# Varying a minibinder against RsfS, one mutation at a time

The target is the ribosomal silencing factor RsfS from Anaplasmataceae.

Target sequence: MNLSKSKKPFSSPEELKELIVFILDKHKANNIVTINISNKSNLAEHLIIASGESSYHVKSLAERIRKEIKPHKKLSIEGLKDGNWVVINCYNILIHIFRPEVREYYQLENLWNSQVHEENEKL

Starting binder sequence: NEEEEVGLSEANEAIVAAAKKEFKKLRTLKAKKAFITKFLKKHPQFQSNRARFISVIELIVYDPKASPKQLEQNKKVFLDFVKAYMAR

In silico complex, binder last:
């Protein structure tokens, strides 16, 4: 069998999410957050949010994800040209890569946390 | 020539830019939400892709130089529409 194929990195949305988090971490993204939204959304199962230190870093993170994933799965990317906020959709995963000040402004992850007060107790 | 998944077409960029200019003139949450609803009905191409939908709404409503009241309204408009889209 070709189970030794290291380039085929995922067979499920969960494995794809873990690969994307690995890529972000390897390339020094900051404040990587994942949220399972499968019971709150019909369109996505996982939300990944991260920061890059500059527009170039944000673009680089997005390009790293595209390079690694595109051979295996189609993805779409918006916002890449200016690098302030890049949104990537792949499979049932939405990835947001922000400059820090844009992330602070929108606080996108609060959209999902504010709907589930029980999440507060896991502090 | 495969930057396809990158950004909007030139025609769609012009549509979004015009919408942003009109959106900045609106002063109430109700007017802002009504505008975005009408915009999306007129331009259904922005709803076929999740990343595009989120990016387009952000581009229209984001104005970091607006007054604090307008910033909070714009933030709420963005979040409400993204939440509604994701629930579809």
């Amino acid at each position: 069998m070709n189970l030794s194929k290291s380039k085929k990195p995922f067979s499920s949305p969960e494995e794809l999410k873990e690969l994307i988090v690995f890529i972000l971490d390897k390339h020094k993204a900051n404040n990587i957050v994942t949220i399972n939204i499968s019971n709150k959304s019909n369109l996505a199962e996982h939300l990944i949010i991260a920061s890059g230190e500059s527009s170039y870093h944000v673009k680089s993170l997005a390009e790293r994800i595209r390079k690694e994933i595109k051979p295996h799965k189609k993805l779409s990317i918006e916002g890449l040209k200016d690098g302030n906020w890049v949104v990537i959709n792949c499979y049932n995963i939405l990835i947001h890569i922000f400059r820090p000040e844009v992330r602070e402004y929108y606080q996108l992850e609060n959209l999902w946390n504010s709907q589930v007060h029980e999440e507060n107790e896991k502090l | 020539n495969e930057e396809e998944e990158v950004g909007l077409s030139e025609a769609n960029e012009a549509i979004v830019a015009a919408a942003k200019k009109e959106f900045k003139k609106l002063r109430t949450l109700k007017a802002k939400k009504a505008f975005i609803t009408k915009f999306l009905k007129k331009h259904p191409q922005f709803q076929s892709n999740r990343a595009r939908f989120i990016s387009v709404i952000e581009l229209i409503v984001y104005d970091p130089k607006a007054s604090p009241k307008q910033l909070e309204q714009n933030k709420k408009v963005f979040l409400d529409f993204v939440k509604a889209y994701m629930a579809r």

All structures and outcomes here are computed predictions, and none comes from an experiment.

## L71K

Our calculations indicate that L71K is neutral toward complex formation. In helix 5 of the binder, L71 rests against the target's Y105 and also forms a backbone hydrogen bond with it. Lysine keeps the hydrogen bond and gives up the packing, which suggests that the leucine side chain contributes little. The starting sequence remains the best design so far.

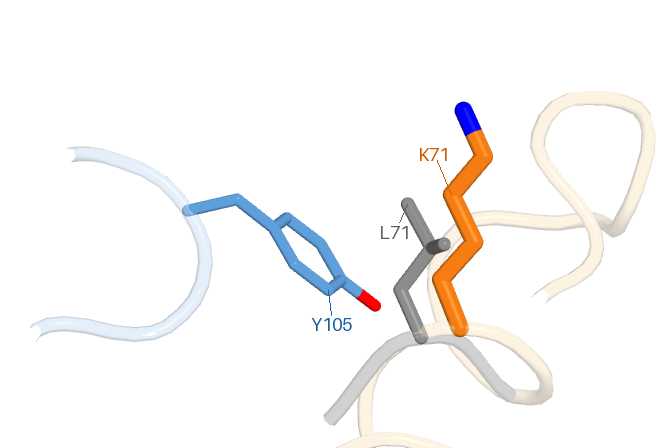
L71K beside the target's Y105, with the old side chain in gray, the new one in orange and the target in blue. Only one of the repeated predictions is pictured each time, with dashes for its possible hydrogen bonds; the text follows the consensus of the predictions, so the two can differ.

## Y62I

Incorporating Y62I is predicted to reduce affinity. The binder's Y62 reaches from a loop to lie against the target's Y105. With isoleucine, the binder cannot be placed reliably on the target, so its new contacts are unknown. A short, branched side chain may be a poor substitute for a broad aromatic ring. Y62 stays.

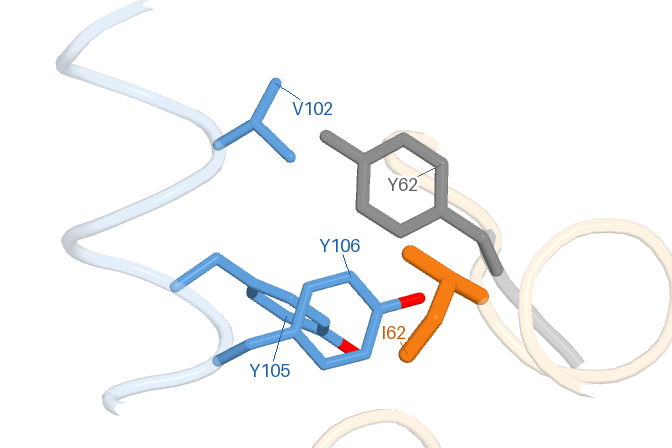
Y62I laid onto the earlier design's pose, near the target's V102, Y105 and Y106.

## A51R

The computed verdict on A51R is reduced binding. A51, in binder helix 4, sets its methyl group against V87 on a target strand. The arginine variant has no dependable bound arrangement. A long, charged side chain plausibly fits badly in this close, nonpolar contact, and alanine is kept.

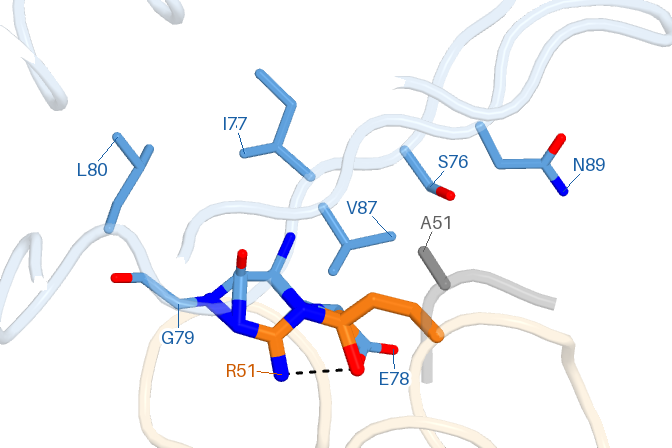
A51R with target residues including S76, E78, V87 and N89.

## G7K

In the model, G7K destabilizes the complex. G7 lies in a loop near the binder's N-terminus, where its backbone hydrogen bonds to the backbone of the target's I77. How the lysine variant sits on the target is uncertain. Glycine can adopt backbone shapes that other residues resist, and this pairing may need that freedom. The mutation is dropped.

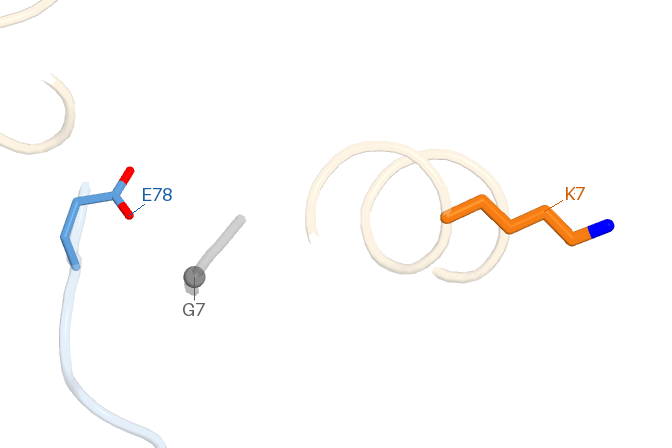
G7K laid onto the earlier design's pose, next to the target's E78.

## R50P

Predicted binding after R50P is far better than that of the best design so far. In binder helix 4, R50 lies against the target's L43, N89 and L94, and hydrogen bonds to N89 and to the backbones of L43 and Y91. Proline loses those hydrogen bonds but keeps the packing, and the binder's M86 gains a contact with the target's L43.

Polar groups must shed water to enter an interface, and their hydrogen bonds do not always repay that cost. A compact, rigid, nonpolar ring may simply suit the two target leucines better. R50P is carried forward.

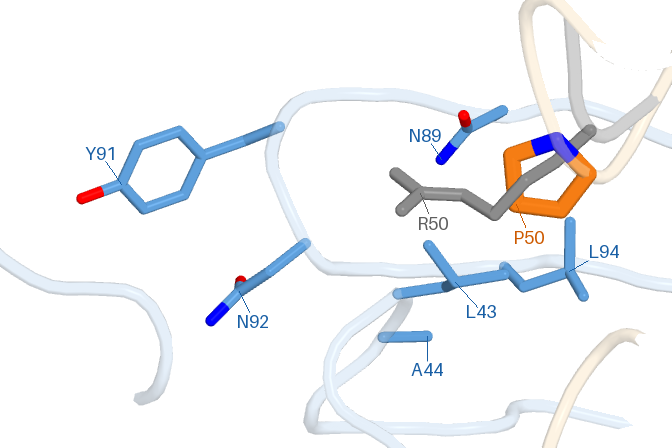
R50P among target residues including L43, N89, Y91 and L94.

## L79F

Our calculations indicate that L79F strongly disfavors complex formation. L79, in binder helix 5, touches the target's L111, and phenylalanine reaches L108 as well. Elsewhere, the binder's Y62 gains contact with target Y106 and its R88 gains a backbone hydrogen bond to target N42, while its E58 loses a hydrogen bond to Y106.

The bulkier ring may nudge the helix out of its preferred fit, although the contacts alone do not explain so large a penalty. Leucine stays.

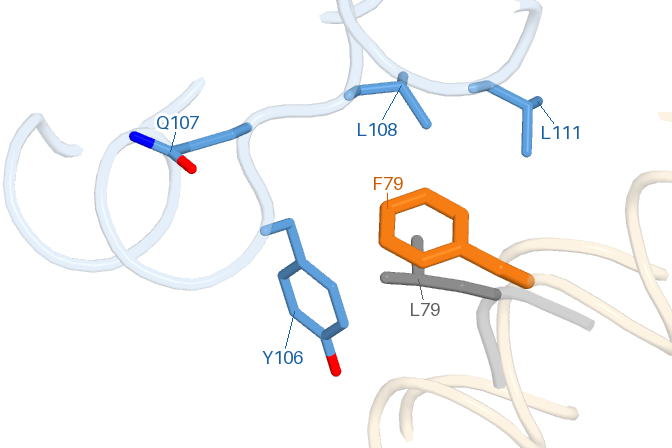
L79F with the target's Y106, Q107, L108 and L111.

## K83A

Incorporating K83A is not expected to alter affinity. Lysine and alanine both meet the target's L111 from binder helix 5, so the charge and length of lysine appear dispensable here. With no gain, the mutation is not carried forward.

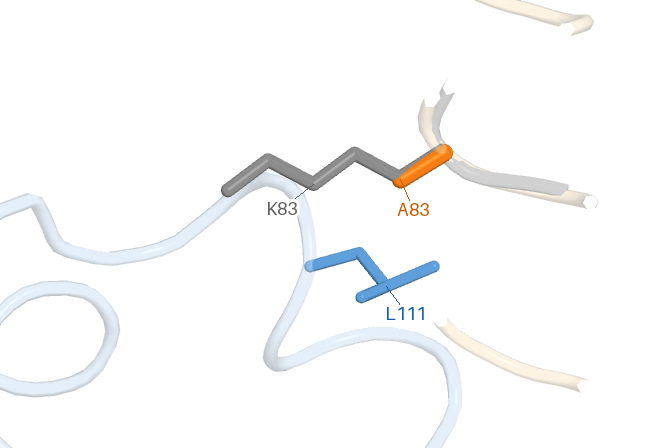
K83A beside the target's L111.

## A51K

The modelled verdict on A51K is greatly reduced binding. Where alanine in binder helix 4 sits against the target's V87, lysine leaves the binder without a trustworthy placement. Arginine also fared poorly here, which supports the inference that this spot has little tolerance for a long, positive side chain. The two variants cannot separate size from charge. A51 is retained.

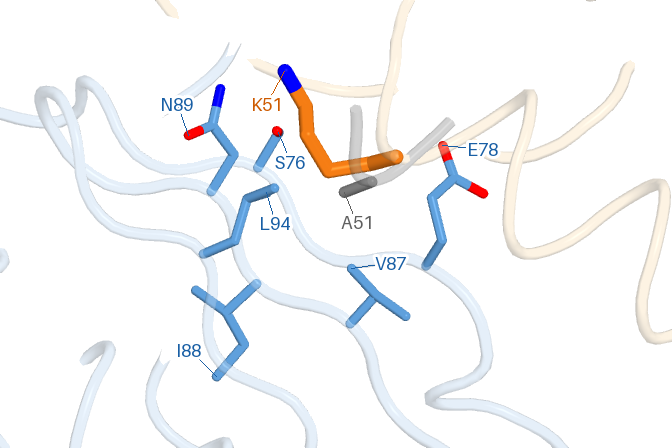
A51K with target residues including E78, V87, N89 and L94.

## S55H

S55H is predicted to stabilize the complex. From binder helix 4, both serine and histidine lean on E78 in a target strand. The larger imidazole ring may cover the glutamate more fully while remaining polar enough for a charged neighbor, but no new hydrogen bond or salt bridge appears to account for the gain. The best design so far now carries R50P/S55H.

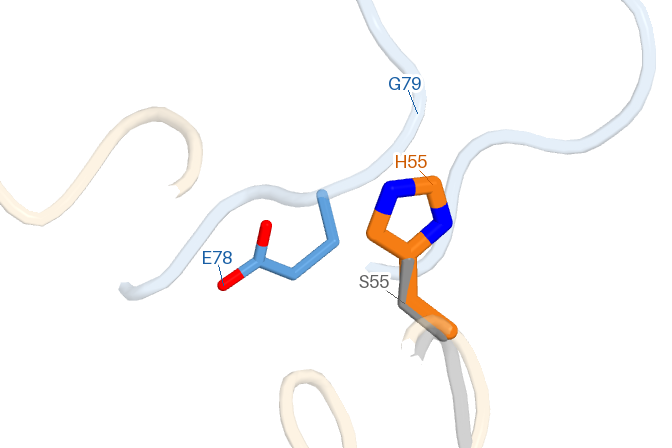
S55H next to the target's E78 and G79.

## L8Y

Computed binding after L8Y is far worse than that of the best design so far. In the binder's N-terminal loop, leucine and tyrosine alike only graze the target's E78. The changes fall on their neighbors: binder V6 loses its packing against target I77, and binder G7 loses its backbone hydrogen bond to the same residue.

A new salt bridge between binder E5 and target K70 apparently does not compensate. Tyrosine seems to pull the loop out of alignment with the target strand, and L8 is kept.

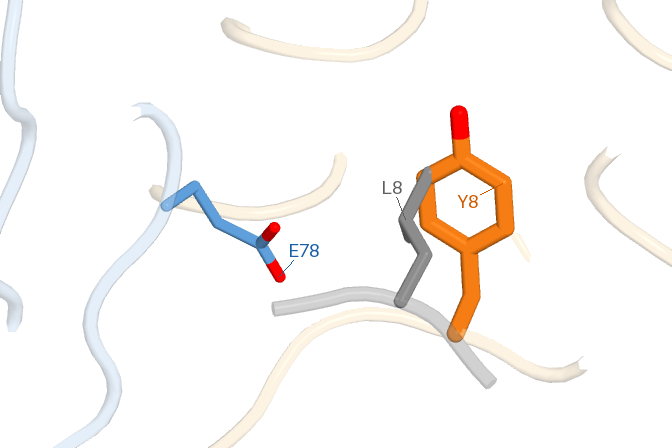
L8Y beside the target's E78.

## V82I

Our calculations indicate that V82I neither favors nor disfavors complex formation. V82, in binder helix 5, only just reaches the target's L111. The extra carbon of isoleucine makes this a fuller nonpolar contact, but seemingly one of little value. Valine stays.

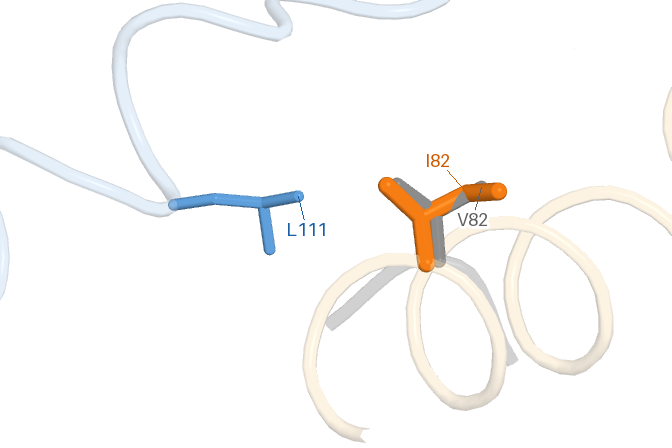
V82I facing the target's L111.

## P50Q

Incorporating P50Q is expected to reduce affinity sharply. In the best design so far, this helix 4 proline contacts the target's N89 and L94. Glutamine keeps both, adds L43, and hydrogen bonds to N89 and the L43 backbone. Elsewhere, binder E4 gains a salt bridge with target K70 and binder I54 meets target L94, while binder E58 loses its hydrogen bond to target Y106.

Glutamine thus behaves much like arginine, making more polar contacts than proline and faring far worse. The site probably rewards proline's shape and rigidity more than hydrogen bonding. P50 remains.

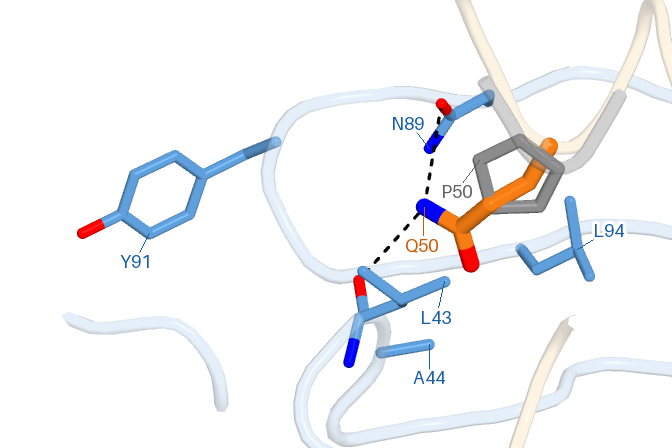
P50Q among the target's L43, A44, N89, Y91 and L94.

## M86Q

The predicted verdict on M86Q is weaker binding. M86, in binder helix 5, nestles against the target's L43, L94 and W112 and makes a backbone hydrogen bond to S41. Glutamine keeps the L43 contact, hydrogen bonds to W112 and shifts the backbone bond to N42, but it loses the packing against L94 and W112. The hydrogen bond from binder E58 to target Y106 also disappears.

The two side chains are similar in size, so the likely problem is a polar amide in a greasy patch. Methionine is kept.

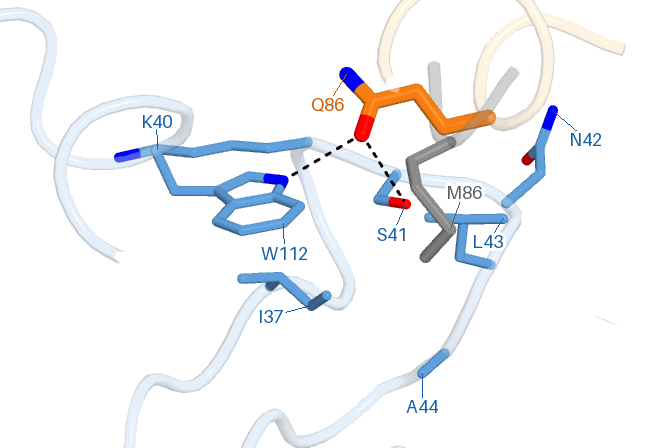
M86Q with target residues including S41, N42, L43 and W112.

## E58H

In the model, E58H stabilizes the complex. Like glutamate, histidine at this helix 4 position lies against the target's W85 and Y106 and hydrogen bonds to Y106. Other binder residues gain contacts: Y62 with target Y106, L71 with target Y105, and K75 through a backbone hydrogen bond to Y105.

A largely uncharged ring probably suits these aromatic neighbors better than a carboxylate does. The best design so far becomes R50P/S55H/E58H.

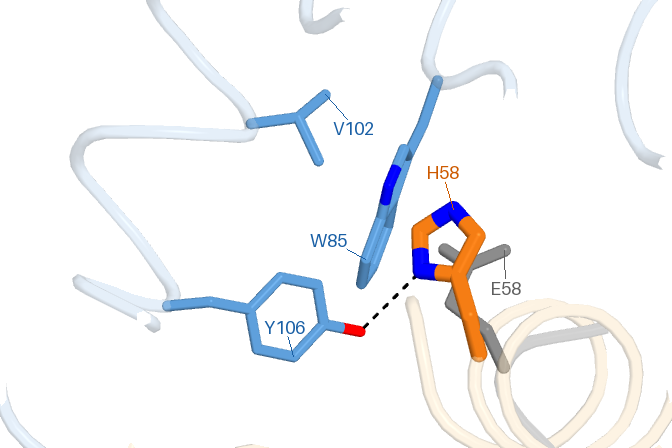
E58H with the target's W85, V102 and Y106.

## Y62F

Predicted binding after Y62F is on par with that of the best design so far. Either ring reaches from the binder loop to the target's Y105 and Y106, and the variant adds a contact between binder E5 and target S76. Together with Y62I, this suggests that the aromatic ring matters and its hydroxyl is optional. Tyrosine stays.

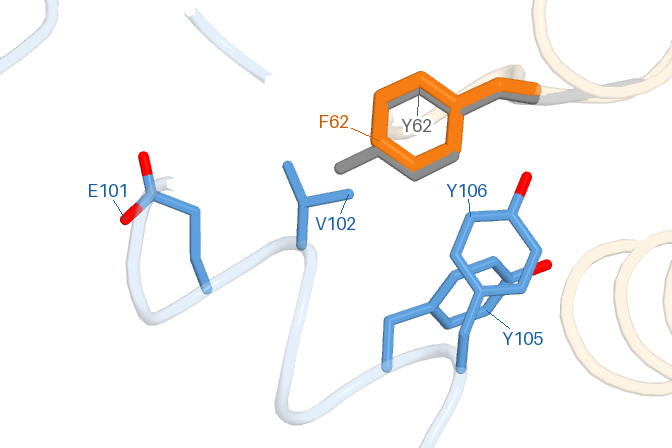
Y62F near the target's E101, V102, Y105 and Y106.

## V6F

Our calculations indicate that V6F is neutral toward complex formation. V6, in the binder's N-terminal loop, touches the target's I77, and phenylalanine extends to R66 and L75 too. However, binder E5 loses its backbone hydrogen bond with I77. The gain and loss may roughly cancel, and valine is kept.

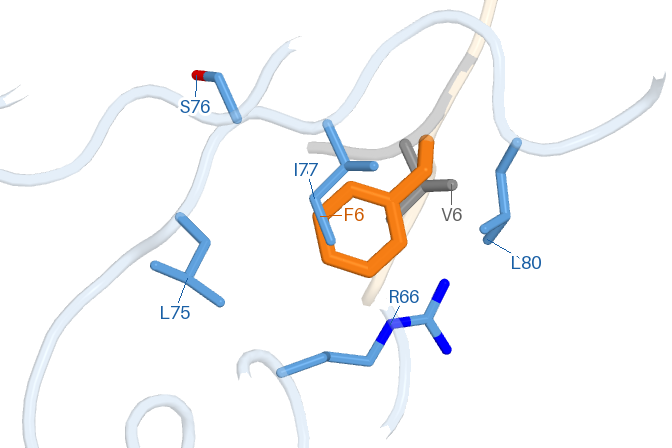
V6F with the target's R66, L75, S76, I77 and L80.

## R50P/S55H/E58H

The best design overall carries R50P/S55H/E58H and is predicted to bind far better than the starting sequence, with a confidently modelled interface.

Final binder sequence: NEEEEVGLSEANEAIVAAAKKEFKKLRTLKAKKAFITKFLKKHPQFQSNPARFIHVIHLIVYDPKASPKQLEQNKKVFLDFVKAYMAR

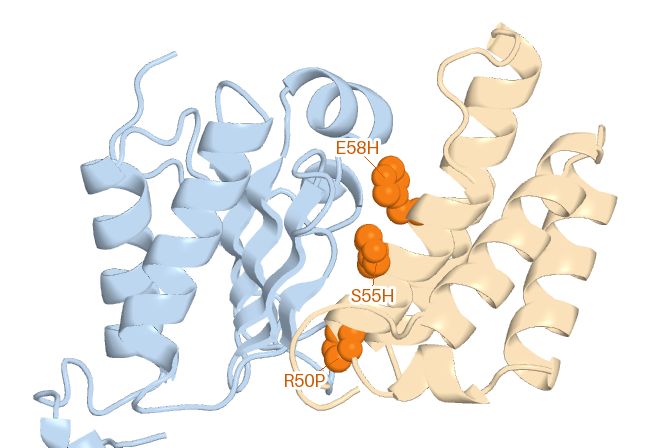
The whole final complex, with the target in pale blue, the binder in pale orange and the side chains of R50P/S55H/E58H as orange spheres.

## What RsfS wants from a binder

The predictions favor an interface carried by binder helices 4 and 5. On helix 4, they prefer proline at 50 against the target's L43 and L94, a small alanine at 51 against V87, and histidine at 55 beside E78, which also forms a salt bridge with binder R52. The target's aromatic W85, Y105 and Y106 are well served by rings: histidine at binder position 58 and tyrosine or phenylalanine at 62.

On helix 5, the predictions favor leucine at 79 against the target's L111 and methionine at 86 against L43, L94 and W112. Binder positions 71, 82 and 83 tolerate the mutations tried. The N-terminal loop does well with G7 and L8, which appear to preserve its backbone pairing with the target's I77.

The changes to avoid in the binder are long polar side chains at 50, long positive ones at 7 and 51, isoleucine at 62, an amide at 86, and aromatic bulk at 8 or 79. In these predictions, extra contacts and hydrogen bonds are a poorer guide than a side chain whose size and polarity match its surroundings.